Sequence changes in a nanobody modelled against the phosphocarrier protein HPr

The target was the phosphocarrier protein HPr from an Actinomycetota bacterium, possibly one domain of it, with the sequence MTYTASVTVTDQLGLHARPAAQIAKLVKSAIEANPALVVTFKHTSGKQAQAKSALMLMALGAKSGESVEIQIEGTSDEAAAALVADIQGFLIE
The binder was a nanobody (VHH) of 113 residues, and the design that entered the first round had the sequence QVQLVESGGGLVQPGRSLRLSCAASGYDVALYSQAWYRQAPGKQRELVASILVRGRTNYADSVKGRFTISRDNGKNTVYLQMNSLKPEDTAVYYCNVPSLMYWGQGTQVTVSS

Folding the sequences together gives this model.
Amino acid sequence: MTYTASVTVTDQLGLHARPAAQIAKLVKSAIEANPALVVTFKHTSGKQAQAKSALMLMALGAKSGESVEIQIEGTSDEAAAALVADIQGFLIE
Amino acid sequence: QVQLVESGGGLVQPGRSLRLSCAASGYDVALYSQAWYRQAPGKQRELVASILVRGRTNYADSVKGRFTISRDNGKNTVYLQMNSLKPEDTAVYYCNVPSLMYWGQGTQVTVSS
């Protein structure tokens, strides 16, 4: 079962190195706690990123004002929604 | 690997204060939302307070103005300051990391004359 949510990037620099690193660290620790967890970002350009990789997240090219789709597998909907909220904390100014 | 250890519970008289601590290990509290829940006998577990990654806090209506959630990232610890305690606050209090689905063992708070 895949949990899907859309979040808007409001950081003026977009999904740049700092938030990408914070999100990757967050996701790596969550995967360490639950190895079944898979977190994927999808951009409207068709690009995808494994959220555990800061380099892949930056490569999406998501700009300020754009929305990205976050797909989460391997956990409950409740935990997935909470994880999206945590990730969103690093995408907002 | 993830561990959450609550402490600071006890028996207190109405109107008094307690401070609960949740010592976390196996993850960085700065990266995740943290929450306190409570469960009274015969009732469902309910959210008491939460603190989001960016520091915004939320409280149950029954505790607003009396309880304060906070965290100390340097100590990897989450706190719940409980002022003006009432008998209806009697419950086991749990800290929780919702996105990791991990719960502490709980600490008992009893408010009684």

HPr is a small protein that relays phosphate in the bacterial sugar phosphotransferase system. The site considered here lay mostly on its helices, with Q22, K25, L26, S29, A30, A33, A79, A82, L83, D86, G89 and F90, and continued into I92 and E93 near the C-terminus. It combined a greasy, alanine-rich surface with two charged residues, K25 and D86. Numbering is sequential along each chain and does not follow an antibody scheme. All structures, and every gain, loss or lack of change reported below, were computed; none was measured.

In the starting model, CDR1 of the binder supplied D28, which formed a salt bridge with target K25, along with L31, Y32 and S33. CDR2 supplied V53, against D86 and F90, and R54, near G89 and I92. CDR3 placed S99, L100 and M101 over the target's A82, L83, A30 and A79. Each round below applied one or more edits to the parent sequence, meaning the best design up to that point.

The first round made the edit L31Y, in CDR1. The leucine had packed against K25, L26 and F90 of the target. This edit is expected to help, by a plain margin, and Y31 was carried into the parent sequence. The tyrosine kept all three contacts and added Q22. Its larger aromatic side chain probably covers more of this mixed patch of greasy and polar groups.

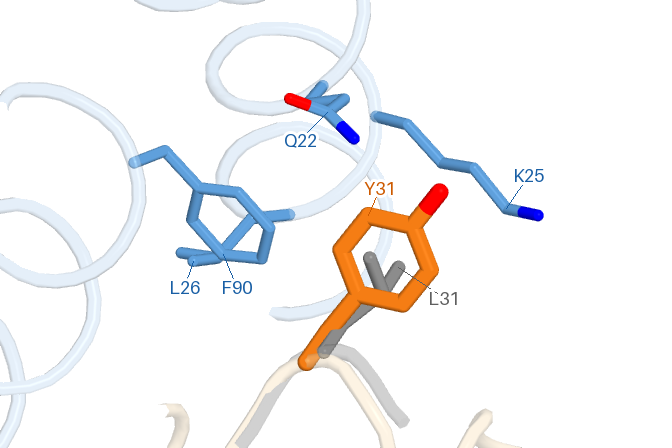
Close-up of L31Y, with the old side chain in gray, the new one in orange and target residues Q22, K25, L26 and F90 in blue. In every panel, a dashed line is a polar contact in that particular model; the text counts only contacts that most of the models share.

Round 2 combined Y32E in CDR1 with R54K in CDR2. In the parent sequence, the Y32 side chain hydrogen-bonded to the backbone of L26 and A30 and packed on L26 and D86, while R54 lay against G89 and I92. Together the edits are expected to hurt badly, and the parent sequence stood. The variant could not be placed on the target with any confidence, so its contacts cannot be read. A likely contributor is the negative charge of E32, introduced close to target D86, although the pair leaves the share of R54K open.

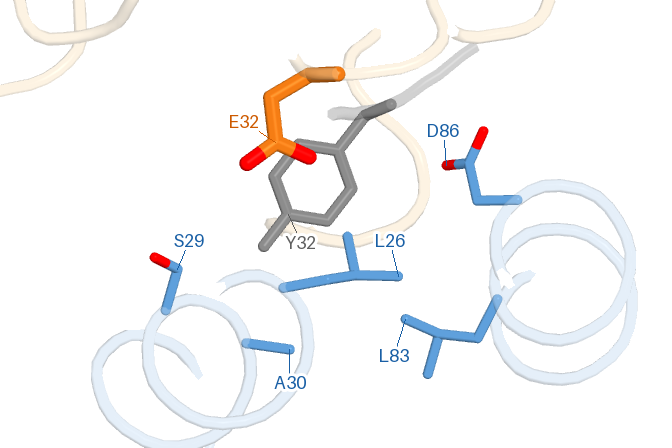
Close-up of Y32E, with target residues L26, S29, A30, L83 and D86.

The next round paired Y31L, which restored the original leucine in CDR1, with S99Q in CDR3. Y31 had covered Q22, K25, L26 and F90; S99 had packed on A82 and L83 and hydrogen-bonded to D86. A large loss is predicted, and neither edit was kept. No reliable pose emerged. Since leucine at 31 had cost only a plain margin relative to tyrosine, the longer glutamine at 99 may account for much of the drop, but the two were not separated.

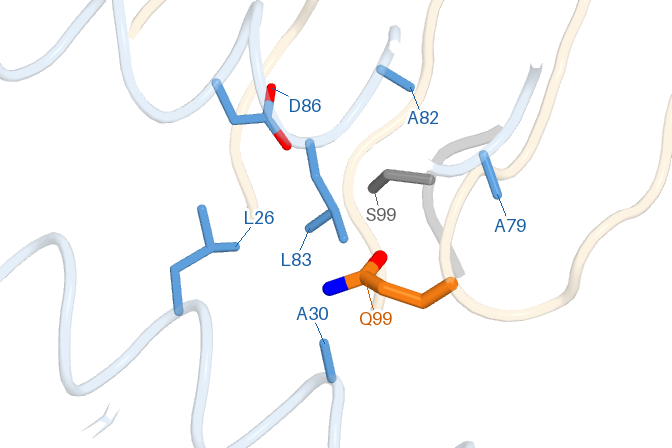
Close-up of S99Q, with target residues L26, A30, A79, A82, L83 and D86.

Round 4 introduced S33L in CDR1 and P98W in CDR3. S33 had bonded to D86 through both its backbone and its side chain, whereas P98 had only grazed A79 and A82. The combination is expected to hurt, and by a wide margin, so the parent sequence was unchanged. The model offered no trustworthy arrangement of the new side chains. Leucine cannot replace the serine side chain's hydrogen bond to D86, which may be part of the cause; the bulky tryptophan may be another.

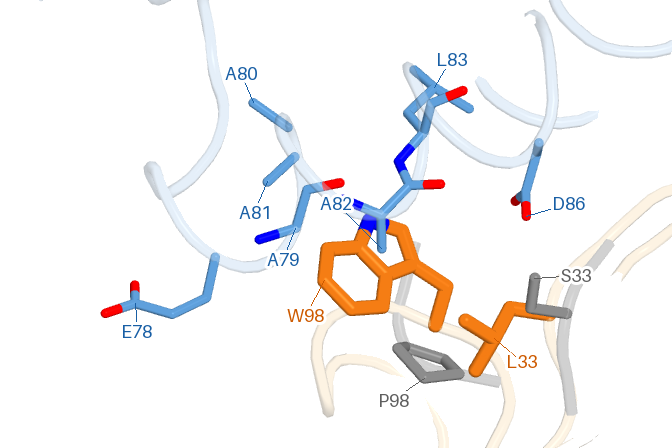
Close-up of P98W and S33L, the variant laid onto the earlier design's pose, with target residues E78, A79, A80, A81, A82, L83 and D86.

Two CDR3 edits, P98M and M101L, made up round 5. P98 had made slight contact with A79 and A82, and M101 had packed on A79. This pair, too, is expected to hurt badly, and it was set aside. With no confident placement of the variant, there are no new contacts to compare. Both replacements are hydrophobic, like the residues they displaced, and the old contacts were modest, so the contacts do not explain the size of the loss.

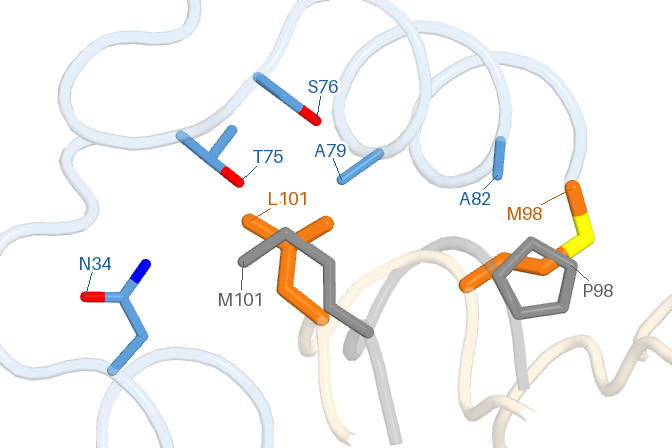
Close-up of M101L and P98M, with target residues N34, T75, S76, A79 and A82.

In round 6 the neighbouring CDR1 edits Y32L and S33N were made together. They replaced the tyrosine that bonded to the backbone of L26 and A30 and packed on L26 and D86, and the serine that held D86 by backbone and side chain. The prediction is again a large loss, and the parent sequence remained in place. The binding pose was not resolved with confidence. Leucine is greasy but has neither an aromatic ring nor a hydroxyl group, which may have mattered; how much S33N added is unknown.

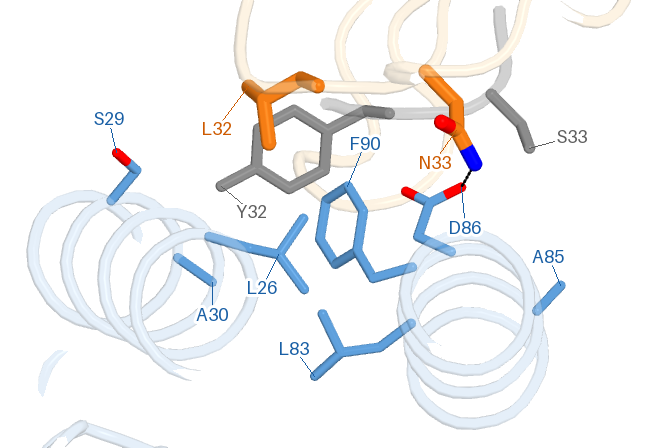
Close-up of Y32L and S33N, with target residues L26, S29, A30, L83, A85, D86 and F90.

Round 7 brought Y32R together with R54K. The residues replaced were the tyrosine over L26 and D86, with its bonds to the backbone of L26 and A30, and the arginine beside G89 and I92. Jointly they are expected to hurt a great deal, and they were not carried forward. Here as well the model was unsure where the variant would sit. Arginine brings a positive charge to a position near target K25, a plausible source of repulsion, but this pair alone cannot assign the blame.

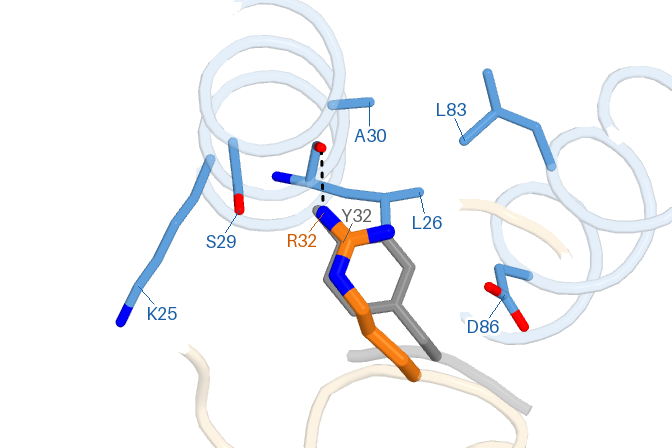
Close-up of Y32R, with target residues K25, L26, S29, A30, L83 and D86.

Y32R then appeared as a single edit in round 8, replacing the same tyrosine with the same contacts to L26, A30 and D86. On its own it is expected to hurt badly, and Y32 stayed. No dependable pose was obtained. The result shows that Y32R is enough by itself to produce a large predicted loss, with no need for R54K. Charge and the absence of an aromatic ring both remain reasonable explanations.

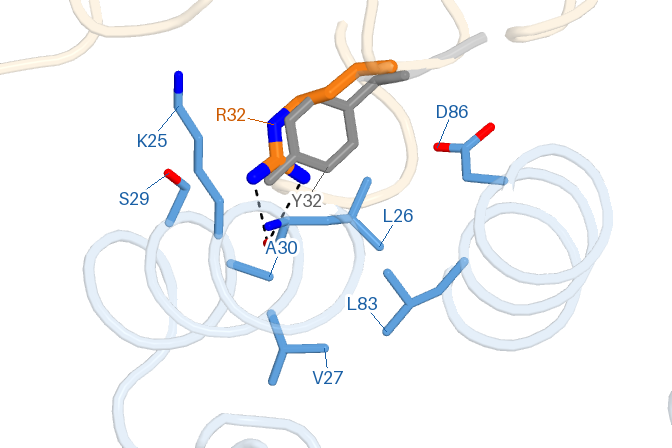
Close-up of Y32R as a single edit, with target residues K25, L26, V27, S29, A30, L83 and D86.

The ninth round tested R54Y in CDR2, where the arginine had packed on G89 and I92. The edit is expected to hurt, plainly but not drastically, so R54 was retained. The tyrosine still packed on G89 but lost I92. It also lacks arginine's positive charge and long, flexible chain, which may suit this end of the target better.

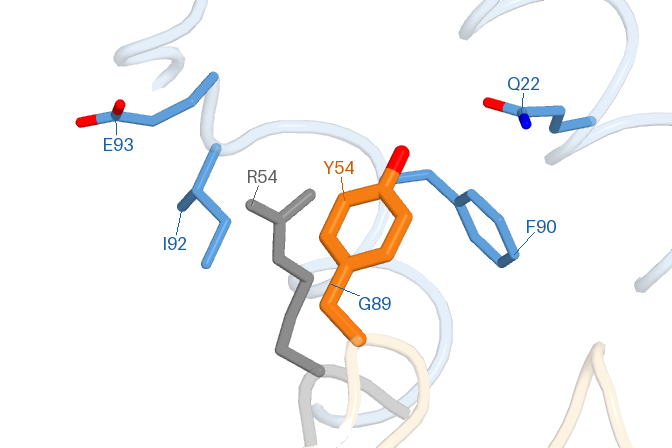
Close-up of R54Y, with target residues Q22, G89, F90, I92 and E93.

Round 10 joined L52D in CDR2 to M101A in CDR3. L52 had made no steady contact with the target; M101 had packed on A79. Together these edits are expected to help, by a plain margin, and both D52 and A101 entered the parent sequence beside Y31. D52 still touched nothing on the target, and A101 only brushed A79. The gain therefore did not come from added contacts at these positions, and the contacts do not show which edit was responsible.

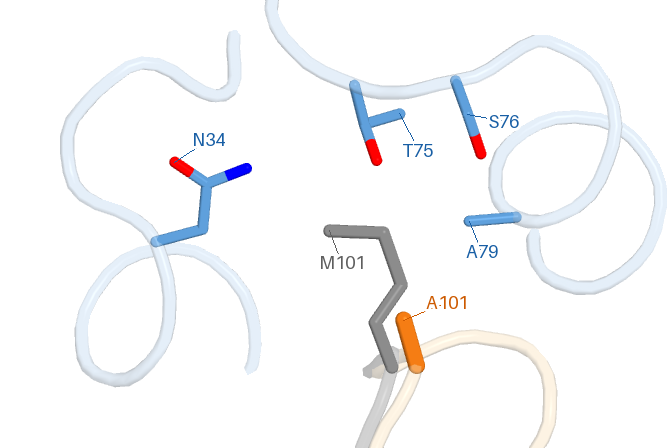
Close-up of M101A, with target residues N34, T75, S76 and A79.

V29I, in CDR1, was the edit of round 11. The valine had no lasting contact with the target. The change is expected neither to help nor to hurt, and V29 was kept. Isoleucine made no steady contact either, and it is only slightly larger and just as greasy, in keeping with the flat result.

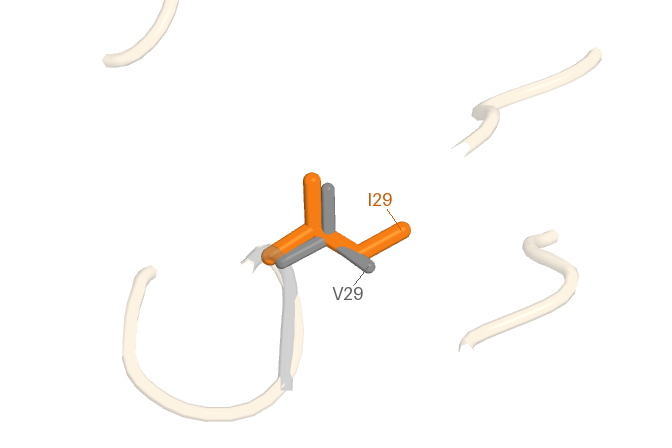
Close-up of V29I, with no target residue close enough to be drawn.

In round 12, S99A removed the hydroxyl group of the CDR3 serine that packed on A82 and L83 and hydrogen-bonded to D86. No real change is expected, and the parent sequence kept S99. Alanine held the packing on A82 and L83 while losing the bond to D86. The small side chain's fit against the greasy surface seems to count for more here than that single hydrogen bond.

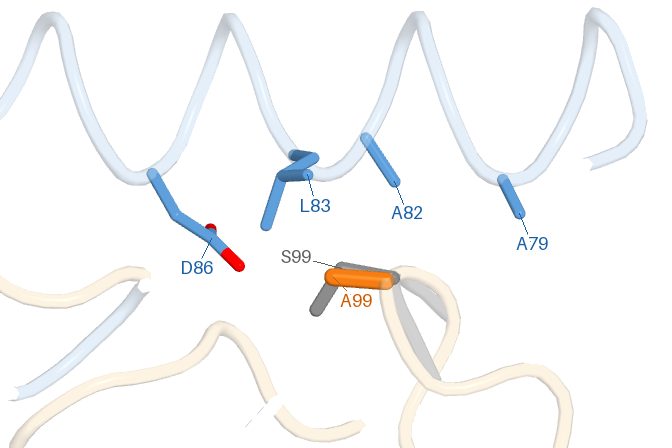
Close-up of S99A, with target residues A79, A82, L83 and D86.

Round 13 made D28E and Y32F, both in CDR1. D28 had formed the salt bridge with K25; Y32 had bonded to the backbone of L26 and A30 and, in the current parent sequence, packed on L26. As a pair they are expected to be neutral, and neither was adopted. E28 preserved the salt bridge, while F32 packed on L26 and S29 without the tyrosine's hydrogen bonds. The aromatic ring may supply much of what position 32 needs, although a small benefit from E28 could be masking a cost.

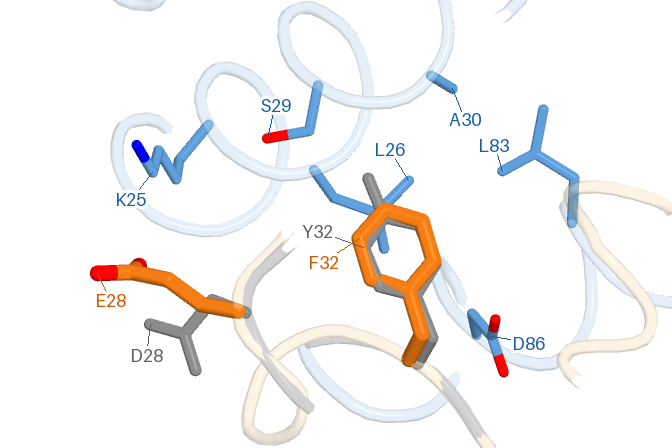
Close-up of Y32F and D28E, with target residues K25, L26, S29, A30, L83 and D86.

V29F and Y31F came together in round 14. V29 had no steady target contact, and Y31 packed on Q22, K25, L26 and F90. The pair is expected to hurt by a plain margin, so both original residues stayed. F31 kept all four of the tyrosine's contacts, and F29 still reached nothing. Nearby, D28 gained a backbone hydrogen bond to S29 and packing on that residue, Y32 gained packing on A30, and V53 lost its packing on D86. These mixed shifts do not settle the cause.

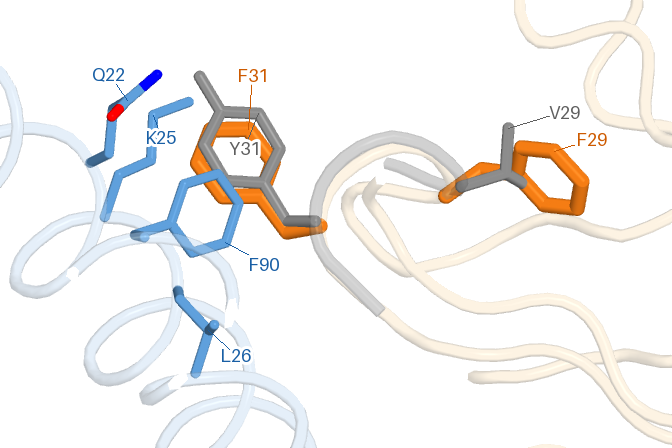
Close-up of Y31F and V29F, with target residues Q22, K25, L26 and F90.

Round 15 changed two adjacent tyrosines, through Y31E and Y32F. Y31 had spread over Q22, K25, L26 and F90, and Y32 had packed on L26 and bonded to the backbone of L26 and A30. A large loss is expected, and the parent sequence was left alone. E31 formed a salt bridge with K25 and a hydrogen bond to S29 but no longer touched Q22, L26 or F90; F32 packed on L26, S29 and A30. The S99 side chain also gained bonds to the backbone of A82 and L83. Since F32 had been tolerated alongside E28, the loss of aromatic packing at 31 is the likelier cause, one that the new salt bridge did not offset.

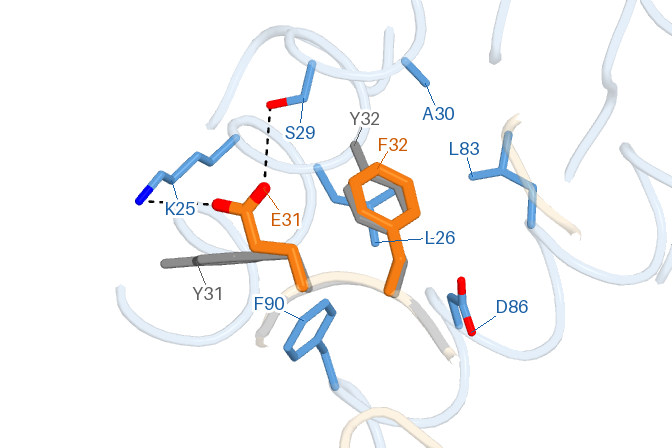
Close-up of Y31E and Y32F, with target residues K25, L26, S29, A30, L83, D86 and F90.

Round 16 coupled R56G in CDR2 with S99A in CDR3. R56 had made only marginal contact with I92, and S99 had its packing on A82 and L83 and its bond to D86. The pair is expected to make no appreciable difference, and the parent sequence was retained. G56 lost the faint touch on I92, and A99 again kept the packing without the hydrogen bond. This agrees with the neutral result for S99A alone and suggests that R56 contributes little.

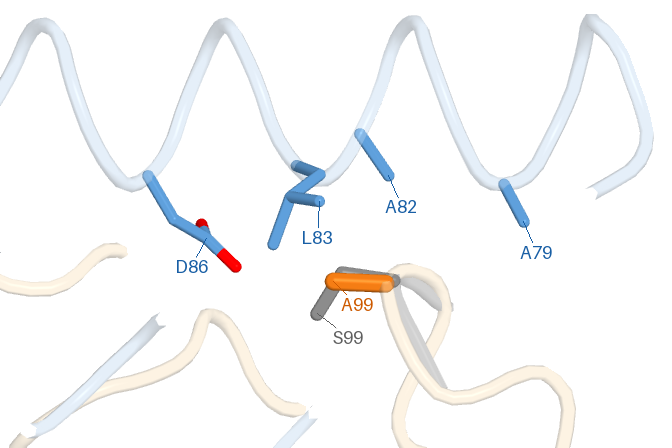
Close-up of S99A, with target residues A79, A82, L83 and D86.

Y32I and R54L formed round 17. Y32 had its packing on L26 and its bonds to the backbone of L26 and A30; the R54 side chain bonded to the backbone of G89, I92 and E93 and packed on G89 and I92. This combination is expected to hurt badly, and it was dropped. I32 still packed on L26, and L54 on G89, but all of those hydrogen bonds were gone. New framework contacts, a Q1 backbone bond to the target's E32 and V2 packing on A33, did not compensate. The loss of polar groups at both positions may be responsible, in unknown proportion.

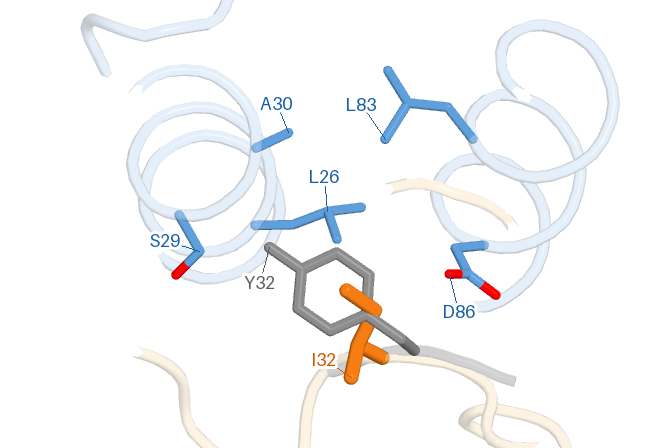
Close-up of Y32I, with target residues L26, S29, A30, L83 and D86.

Round 18 placed histidine at the same CDR1 position, as Y32H, in place of the tyrosine that packed on L26 and bonded to the backbone of L26 and A30. It is expected to hurt, by a plain margin, and Y32 remained. H32 still packed on L26 but made neither hydrogen bond. Histidine is aromatic, yet smaller and more polar than tyrosine or phenylalanine, which may make it a poorer match for this greasy spot.

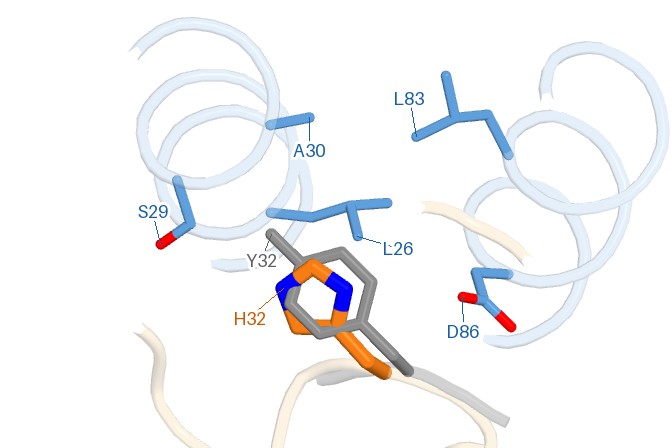
Close-up of Y32H, with target residues L26, S29, A30, L83 and D86.

The best design overall was the starting nanobody carrying L31Y/L52D/M101A, and it is expected to bind far better than the start. Its sequence was QVQLVESGGGLVQPGRSLRLSCAASGYDVAYYSQAWYRQAPGKQRELVASIDVRGRTNYADSVKGRFTISRDNGKNTVYLQMNSLKPEDTAVYYCNVPSLAYWGQGTQVTVSS

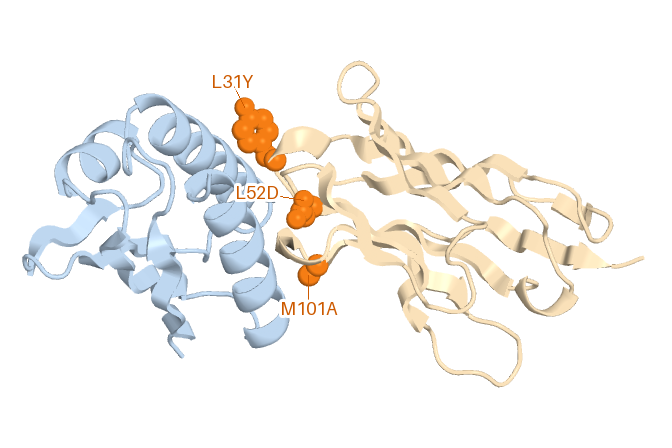
The whole final complex, with the target in pale blue, the binder in pale orange and the side chains that differ from the start as orange spheres.

The predictions favor a binder that meets this target with an aromatic CDR1. Position 31 carried a broad contact over Q22, K25, L26 and F90, and tyrosine was favored over leucine there. Glutamate did badly in a pair even with a salt bridge to K25, and phenylalanine kept the contacts but was tried only beside V29F, in a pair that lost ground. Position 32 appears to need a large aromatic side chain against L26. Tyrosine served best, and phenylalanine was tolerated beside D28E. Histidine was worse and arginine far worse as single edits, while glutamate, leucine and isoleucine appeared only in pairs with large predicted losses.

Around this core, an acidic residue at 28 suits K25, with aspartate and glutamate both forming the salt bridge. S33 answers D86 with its backbone and side chain, and both pairs that replaced it fared badly, though neither isolates the serine. At 54, arginine reaches the backbone of G89, I92 and E93; tyrosine was worse alone, and lysine and leucine were tried only in losing pairs. Position 99 favors a small side chain against A82 and L83, serine or alanine, while glutamine is doubtful. V53 and L100 also touch the target but were never varied.

Large contacts were not needed everywhere. Alanine at 101, together with aspartate at 52, was favored although neither residue gained a contact, and the credit cannot be divided. P98 is best left alone for now, since both pairs that changed it suffered large predicted losses. The clearest things to avoid are arginine at 32 and, with less certainty, giving up the aromatic side chain at 31 for a charged one.